# Substitutions in a minibinder against a bacterial DUF3842 protein

The starting design is a 69-residue minibinder that lays a helix against a helix of its target, a bacterial DUF3842 family protein, and pairs a strand with a target strand. All structures and binding effects here are computed, and none has been checked by experiment.

Target sequence: MKIAVVDCQGGGIGKKIIEKLKENLSEKSIENSSIKIDIIALGTNSIATMEMLKAGATSGATGENAIKVMSQKVDIISGPIAICVPNSMLGEISSEIAFSIGTSDAKKILLPLNRCGLLVAGVKDCKIVELIDDLVDLIIKEIY

Starting binder: SSAEAEADARFERQFFRMSKRAKELEKAEGYGDIVLKVLDDGSLSADYAVDKNGNDVSIDPALLDDDDN

Predicted structure:
Amino acid sequence: MKIAVVDCQGGGIGKKIIEKLKENLSEKSIENSSIKIDIIALGTNSIATMEMLKAGATSGATGENAIKVMSQKVDIISGPIAICVPNSMLGEISSEIAFSIGTSDAKKILLPLNRCGLLVAGVKDCKIVELIDDLVDLIIKEIY
Amino acid sequence: SSAEAEADARFERQFFRMSKRAKELEKAEGYGDIVLKVLDDGSLSADYAVDKNGNDVSIDPALLDDDDN
């Protein structure tokens, strides 16, 4: 099972996703699961990749081409929903990145964040911690 | 803790050193994007490269372990 976590800027969202996912996977390892889980950190820049690796990702790569290629080779793509929106994240999400993620056969399990220029219905008044818990629960259900 | 901060600083130094070397190899030797993996001891190693056609290519991890730079 390969899970790509895509992020940009400082990698903060990806870091939180990976930290929480690693916590829940540690709990599941008590159940003697034989499923191998690879968490692949994909940053648009080196800082984002580094922070996600520090958070517990198995491996990582940086850049538009790495994201385009690797997004076609994983089972799950996770991150902020903006990774599917061209020119989002102050332009760090190129049209090619968004296209590659959107057209991948991987399941997209995405964090719905309200940002300037992107409003997601249904998340008003939700705390980011609660959204990340929900997102990680979806990932865990997809694995097991 | 200061032990956690020291380990963090070592990881960051290794990451930037290896990332710089990976970019040099990509530019000079035509390697594609290099995938880094985290080893059991918490250190970094080269895992493989992904070439421009999307194929996984084996690389010698020692190519990124040059500490003399």
């Amino acid at each position: 099972m390969k899970i790509a976590v895509v992020d940009c800027q400082g990698g903060g969202i990806g870091k939180k996703i990976i930290e929480k996912l690693k916590e829940n996977l540690s709990e599941k390892s008590i159940e003697n699961s034989s499923i191998k889980i690879d968490i692949i950190a994909l940053g648009t820049n080196s800082i984002a990749t580094m922070e996600m690796l520090k958070a517990g990702a198995t491996s990582g790569a940086t850049g538009e081409n790495a994201i385009k290629v690797m997004s076609q080779k994983v089972d799950i793509i996770s991150g902020p929903i903006a990774i599917c929106v061209p020119n989002s994240m102050l332009g760090e999400i190129s049209s090619e990145i968004a296209f590659s993620i959107g057209t991948s056969d991987a399941k997209k399990i995405l964090l719905p964040l309200n940002r300037c220029g992107l409003l997601v219905a249904g998340v008003k008044d939700c705390k980011i911690v609660e959204l990340i818990d929900d997102l990680v629960d979806l990932i865990i259900k997809e694995i097991y | 803790s200061s032990a956690e901060a020291e380990a963090d600083a070592r990881f960051e130094r290794q990451f930037f050193r290896m990332s710089k070397r990976a970019k040099e190899l990509e530019k000079a030797e035509g390697y594609g994007d290099i995938v880094l993996k985290v080893l059991d001891d918490g250190s970094l190693s080269a895992d493989y490269a992904v070439d421009k056609n999307g194929n996984d290519v084996s690389i010698d991890p020692a190519l990124l372990d040059d500490d003399d730079n």

On the binder's first helix, Phe11, Phe15 and Phe16 cover the target surface around Ile47, Met50 and Leu53, while Asp8 and Glu12 form salt bridges with target Lys54. On its first strand, Leu36 and Val38 make backbone hydrogen bonds with target Gly60 and Thr58, and Asp33 meets target Asn65 and Ala66. Further along, binder Val50 rests on target Val69, and binder Gly54 and Asp56 engage target Lys73.

Every substitution is in the binder. Each trial is built on and compared with the current lead, initially the starting design.

## Phe15 to Tyr and Phe16 to Val

Following Phe15 to Tyr and Phe16 to Val, the modeled complex is about equally stable. Tyr15 keeps most of the ring's packing and hydrogen-bonds to the backbone of target Ser46, while the shorter Val16 loses target Ile47 and Met50. Neither is kept.

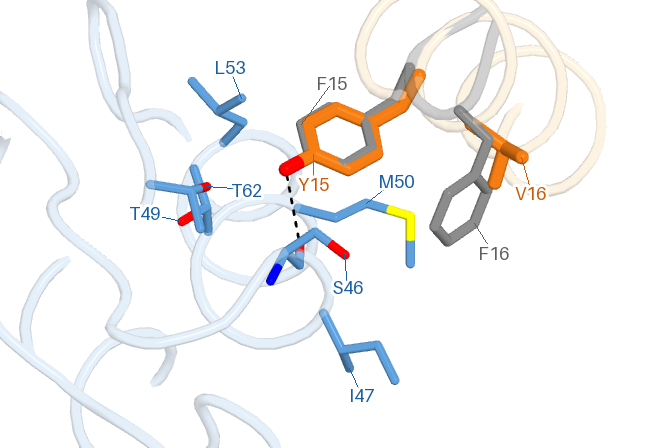
Phe15 to Tyr and Phe16 to Val near target Ser46, Ile47 and Met50, with old side chains gray, new ones orange and target residues blue. These views use one predicted model apiece and draw its polar contacts as dashes; the text goes by what most predictions agree on, which may be fewer bonds.

## Phe16 to Ile and Gly54 to Met

The predicted outcome of Phe16 to Ile with Gly54 to Met is a loss of binding. Ile16 makes no lasting target contact. Met54, in the third strand, keeps the backbone bond to target Lys73 and adds packing against Val69, Gln72 and Lys73. Replacing a flexible glycine may strain the binder, but the two effects cannot be separated. Both are dropped.

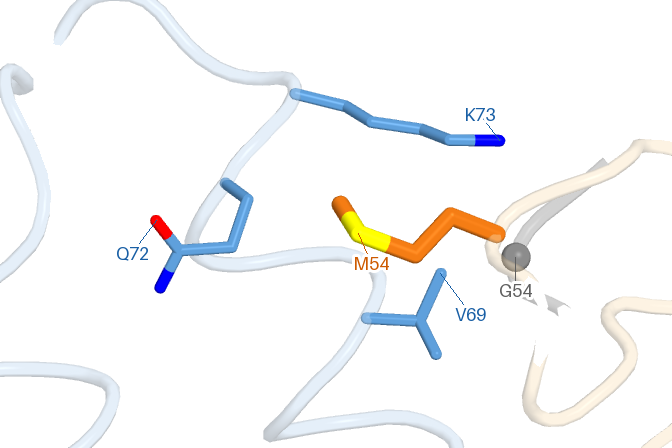
Gly54 to Met beside target Val69, Gln72 and Lys73.

## Phe16 to Leu

All told, the Phe16 to Leu variant is predicted to bind much like the current lead, which stays. Leucine also gives up target Ile47 and Met50, so this packing appears dispensable. That casts suspicion on Met54 in the previous trial, without proving it responsible.

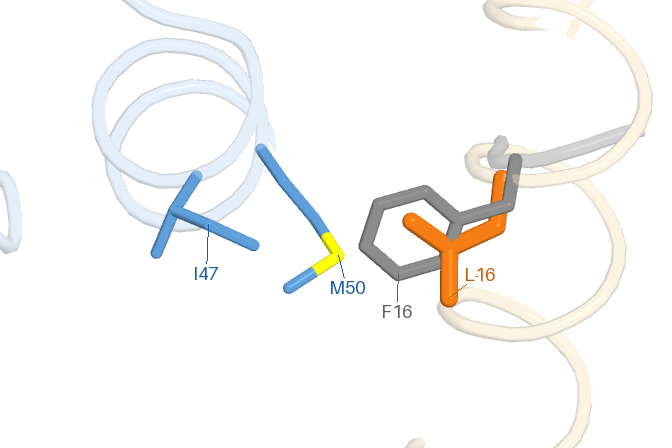
Phe16 to Leu with target Ile47 and Met50.

## Asp33 to Tyr and Val38 to Leu

With Asp33 to Tyr and Val38 to Leu, predicted binding gets better. Asp33 had hydrogen-bonded to target Asn65 and Ala66; tyrosine instead spreads across Ala61, Asn65, Ala66, Val69 and Met70, a largely nonpolar patch that should suit a ring. Leu38 shifts from target Leu53 to Gly56, retaining the backbone bond to Thr58, and binder Val50 loses its packing on target Val69. The credit belongs to the pair, and this design becomes the current lead.

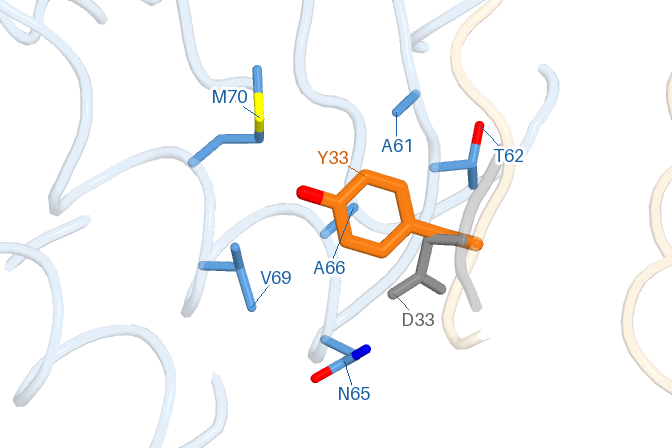
Asp33 to Tyr among target Ala61, Asn65, Ala66, Val69 and Met70.

## Leu36 to Ala

Once Leu36 to Ala is made, the modeled interaction is severely undermined, with no reliable placement of the binder. Leu36 had met target Gly60 through a backbone bond that alanine could also make, so contacts do not explain this. Its side chain may support the binder's fold, and it stays.

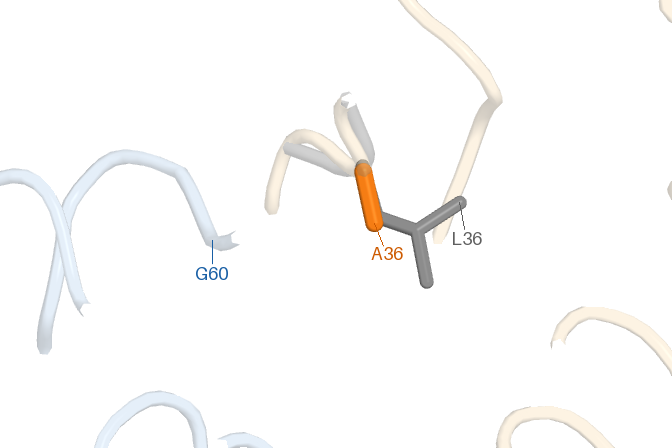
Leu36 to Ala near target Gly60.

## Phe15 to Ser

Following Phe15 to Ser, the predicted complex is far less stable, and the binder's position becomes uncertain. The ring had covered target Ser46, Thr49, Met50 and Leu53, a surface that a small polar serine presumably cannot bury. The substitution is discarded.

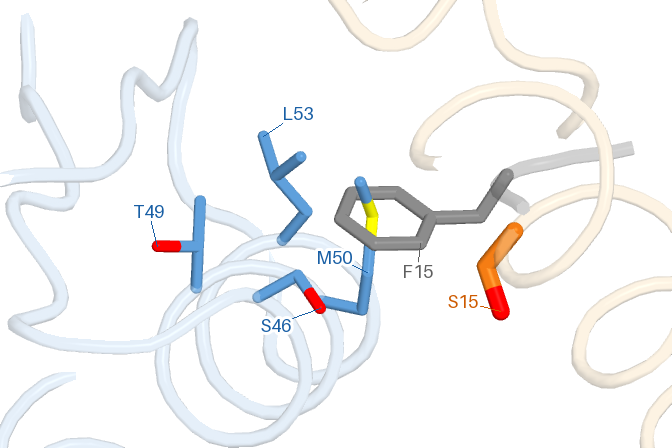
Phe15 to Ser facing target Ser46, Thr49, Met50 and Leu53.

## Glu12 to Asp and Phe15 to Ser

The computed outcome of Glu12 to Asp with Phe15 to Ser is a large loss, again without a trustworthy binding arrangement. Aspartate shortens the side chain that reached target Met50 and Lys54, but Ser15 alone does comparable damage, so we learn little about Asp12. Neither is kept.

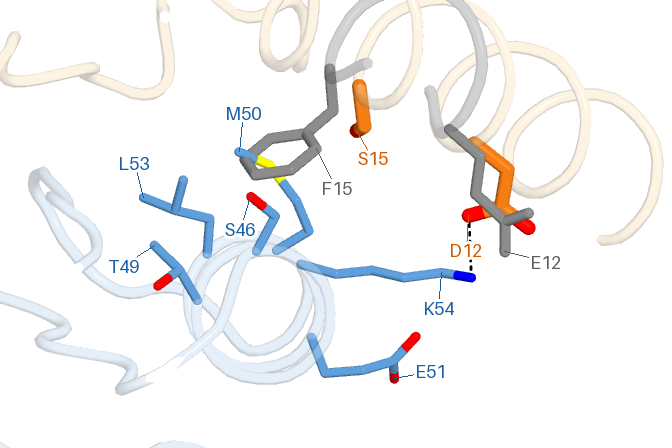
Glu12 to Asp and Phe15 to Ser near target Met50, Glu51, Leu53 and Lys54.

## Tyr33 to Phe

All told, the Tyr33 to Phe variant is predicted to bind more strongly and becomes the current lead. The ring touches the same target residues, from Ala61 to Met70. The tyrosine hydroxyl had no hydrogen-bond partner on the target, so removing it may spare the cost of stripping water from a polar group.

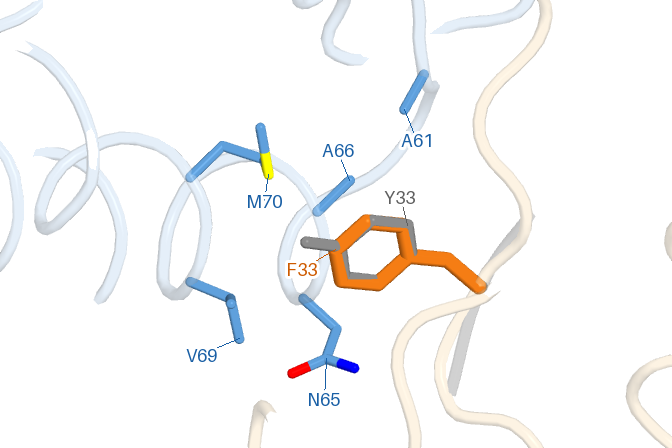
Tyr33 to Phe against target Ala61, Asn65, Ala66, Val69 and Met70.

## Asp8 to Asn and Leu38 to Phe

When it comes to Asp8 to Asn with Leu38 to Phe, predicted binding gets much worse. Asp8 only grazes target Lys54 in the current lead, and Asn8 hydrogen-bonds to it. Phe38 moves from target Gly56 onto Leu53, which binder Phe11 loses. The rings may compete for space, though the lost charge could also matter. Both are dropped.

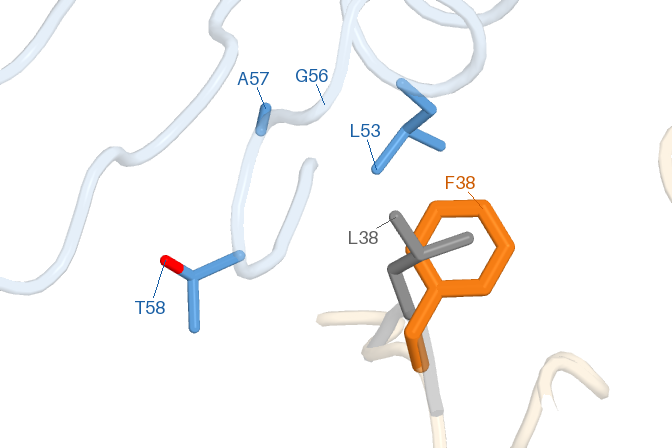
Leu38 to Phe near target Leu53, Gly56, Ala57 and Thr58.

## Leu38 to Thr

Once Leu38 to Thr is made, the modeled interaction is essentially preserved. Threonine trades packing on target Gly56 for hydrogen bonds to the backbone of Ala57 and Thr58, and the strand pairing persists. Either chemistry seems acceptable here, and Leu38 stays.

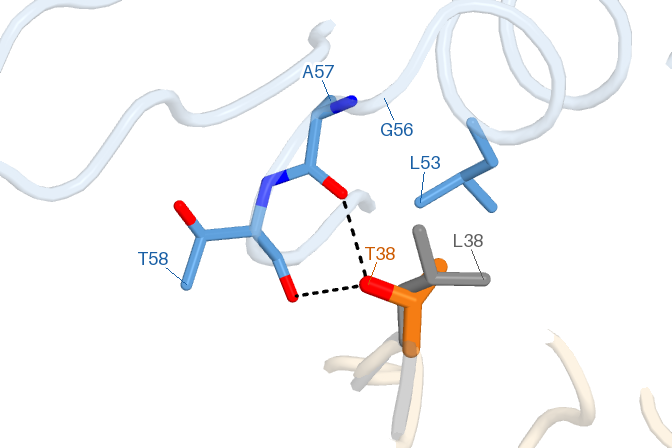
Leu38 to Thr beside target Gly56, Ala57 and Thr58.

## Phe15 to Tyr

Following Phe15 to Tyr alone, the predicted complex is about as stable as before. The ring still covers target Ser46, Met50 and Leu53, losing Thr49 but gaining hydrogen bonds to Ser46. A hydroxyl with a partner seems tolerable without being an advantage, and Phe15 stays.

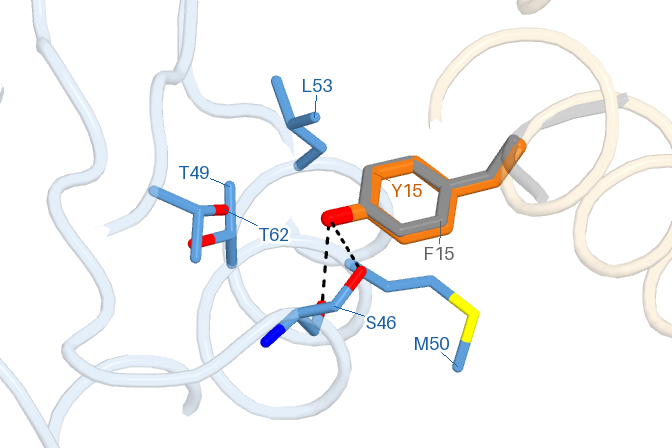
Phe15 to Tyr with target Ser46, Thr49, Met50 and Leu53.

## Ile34 to Thr

The predicted outcome of Ile34 to Thr is no appreciable change. Both residues merely brush target Gly60 and Ala61, and both have the branched shape that suits a strand. Ile34 is retained.

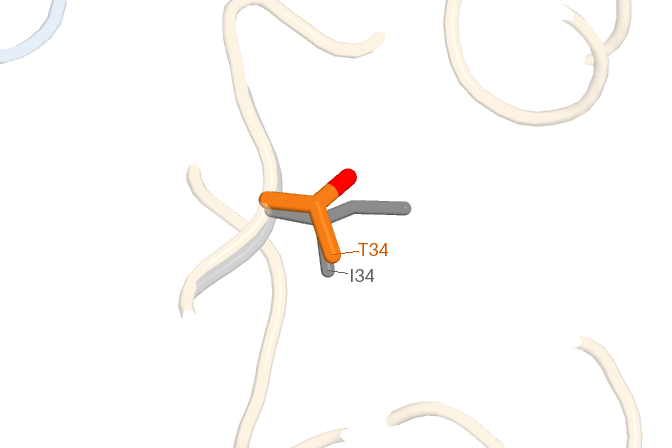
Ile34 to Thr, with no target residue near enough to draw.

## Phe11 to Asp and Glu12 to Tyr

All told, the variant with Phe11 to Asp and Glu12 to Tyr is predicted to bind far more weakly. Asp11 takes over the salt bridge to target Lys54 but abandons the ring's packing on Met50, Leu53 and Lys54. Tyr12 hydrogen-bonds to target Glu51, removing a clash of like charges, yet binder Phe15 loses target Leu53. The polar gains apparently cannot replace the lost packing, and neither substitution is kept.

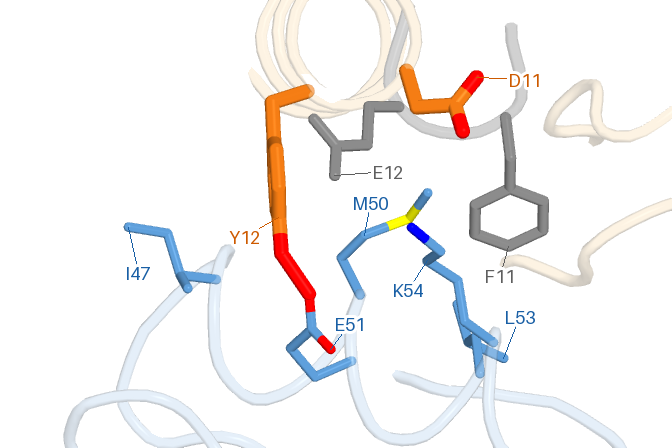
Phe11 to Asp and Glu12 to Tyr near target Met50, Glu51, Leu53 and Lys54.

## Phe15 to Met and Phe33 to Val

With Phe15 to Met and Phe33 to Val, computed binding gets much worse. Met15 reaches the same target residues as the ring did, while Val33 loses Ala61 and Asn65. The salt bridge from binder Glu12 to target Lys54 also disappears. Either missing ring could be responsible, and both substitutions are dropped.

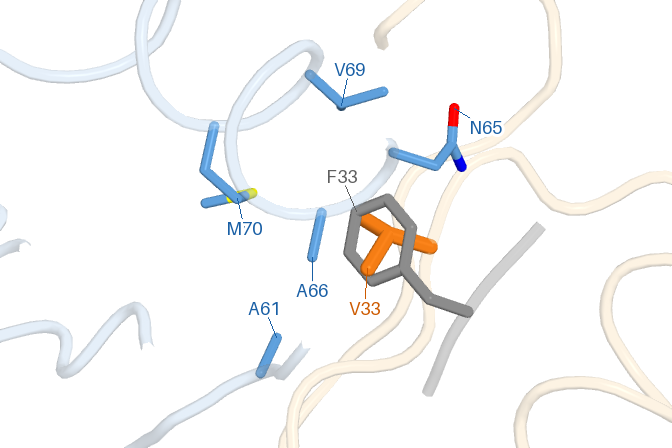
Phe33 to Val with target Ala61, Asn65, Ala66, Val69 and Met70.

## Phe11 to Leu and Phe33 to Ile

Once Phe11 to Leu and Phe33 to Ile are made, the predicted interaction is badly undermined. Leu11 touches only target Lys54, Ile33 loses target Ala61, and the backbone bond from binder Leu38 to target Thr58 breaks. Hydrophobicity alone seems insufficient for at least one of these sites. The current lead stands.

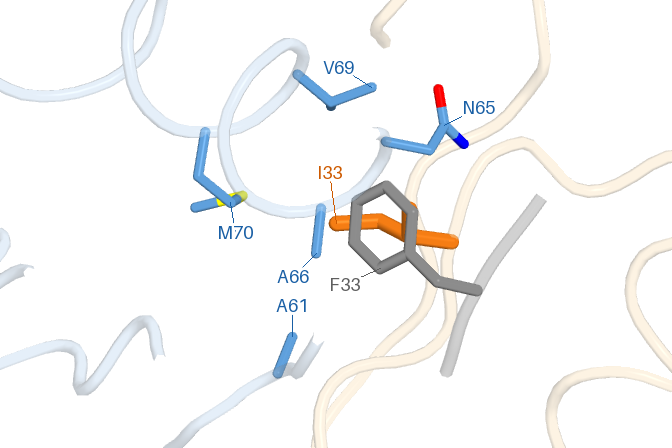
Phe33 to Ile facing target Ala61, Val69 and Met70.

## Val50 to Ala

Following Val50 to Ala, the modeled complex is far less stable. This second-strand valine only skims target Val69 and Lys73, yet shortening it also pulls binder Phe11 off target Met50, Phe33 off Ala61 and Leu38 off Gly56. It probably braces the binding surface, and it stays.

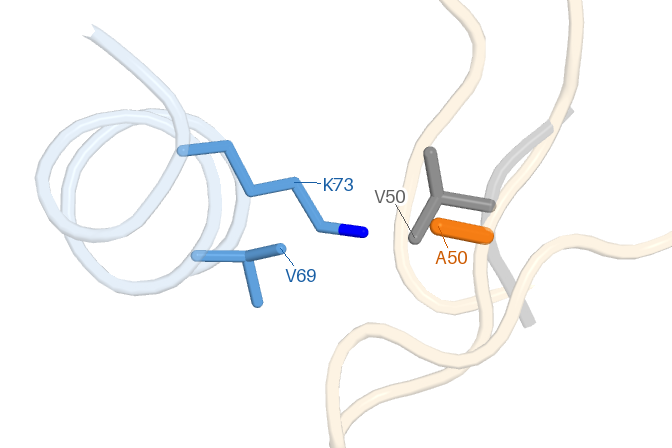
Binder Val50 to Ala near target Val69 and Lys73.

## Phe11 to Tyr

The predicted outcome of Phe11 to Tyr is a loss. Tyrosine hydrogen-bonds to the backbone of target Met50 and Lys54 but leaves Leu53. The Glu12 salt bridge and the Leu38 backbone bond also vanish, suggesting that accommodating the hydroxyl shifts the binder. Phe11 is retained.

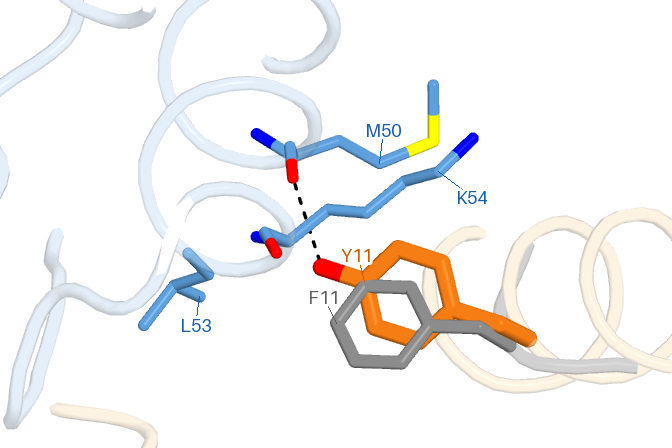
Phe11 to Tyr with target Met50, Leu53 and Lys54.

## Gly32 to Leu

All told, the Gly32 to Leu variant is predicted to bind more strongly and becomes the current lead. Glycine hardly reaches target Asn65, whereas leucine packs against it. This plausibly extends the surface buried next to Phe33, and may also stiffen the strand.

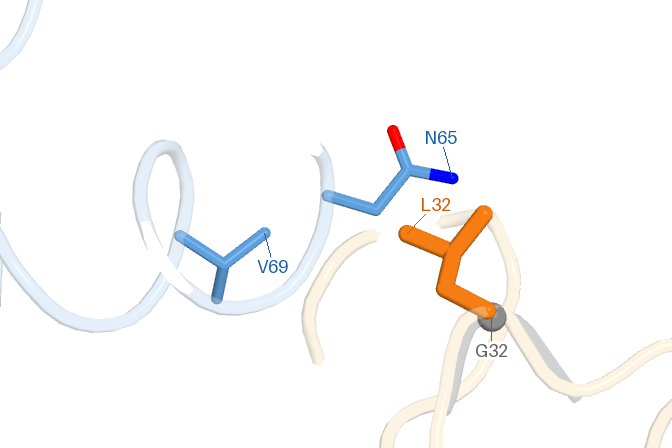
Gly32 to Leu near target Asn65 and Val69.

## Phe11 to Val and Val50 to Ile

With Phe11 to Val and Val50 to Ile, predicted binding gets much worse. Val11 retains only target Lys54, Ile50 remains marginal to the interface, and binder Leu32 loses target Asn65. Uncovering target Met50 and Leu53 is a likely cause, though Ile50 may contribute. Neither is kept.

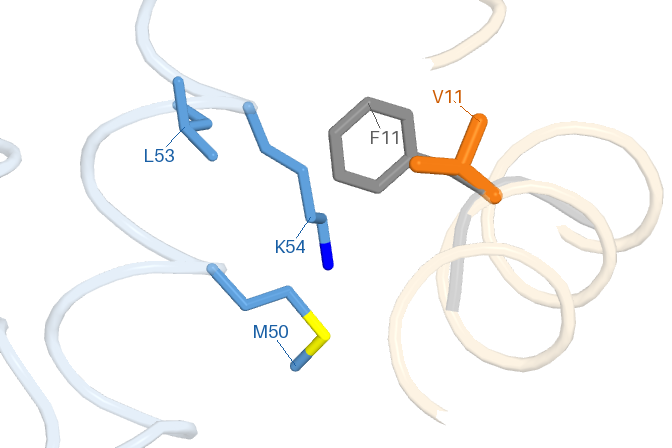
Phe11 to Val facing target Met50, Leu53 and Lys54.

## The final design

The best design carries Gly32 to Leu, Asp33 to Phe and Val38 to Leu. Its interface is modeled with confidence, and it is predicted to bind far better than the starting design.

Final binder: SSAEAEADARFERQFFRMSKRAKELEKAEGYLFIVLKLLDDGSLSADYAVDKNGNDVSIDPALLDDDDN

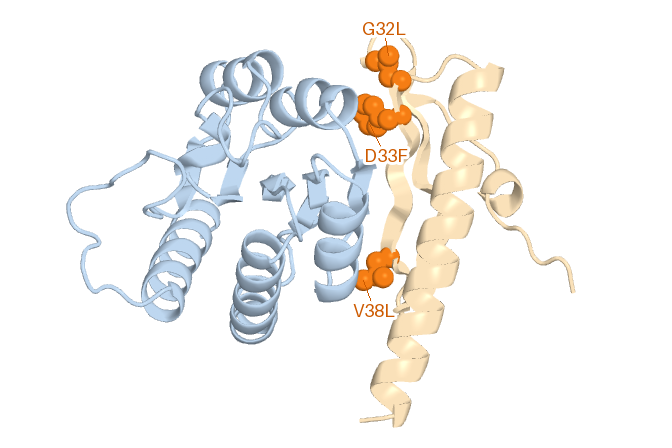
The final complex, with the target pale blue, the binder pale orange and side chains that differ from the start as orange spheres.

## What this target wants

The predictions favor aromatic rings at binder positions 11, 15 and 33. Phe11 covers target Met50, Leu53 and Lys54, and even tyrosine falls short there. Position 15 accepts phenylalanine or tyrosine against target Ser46, Met50 and Leu53. Position 33 prefers phenylalanine on the patch around target Ala66, Val69 and Met70, with Leu32 alongside on Asn65.

The favored design also keeps its backbone pairing with target Thr58 and Gly60, and acidic side chains facing target Lys54 and Lys73, although those charges are never tested alone. Binder positions 16, 34 and 38 tolerate leucine, threonine and threonine, respectively.

The predictions argue against shrinking binder Leu36 or Val50, however little their side chains touch the target. They also warn against nonaromatic replacements for the three key rings: every design containing one fares much worse, though most carry a second substitution. New hydrogen bonds bring no predicted gain where they come at the expense of packing.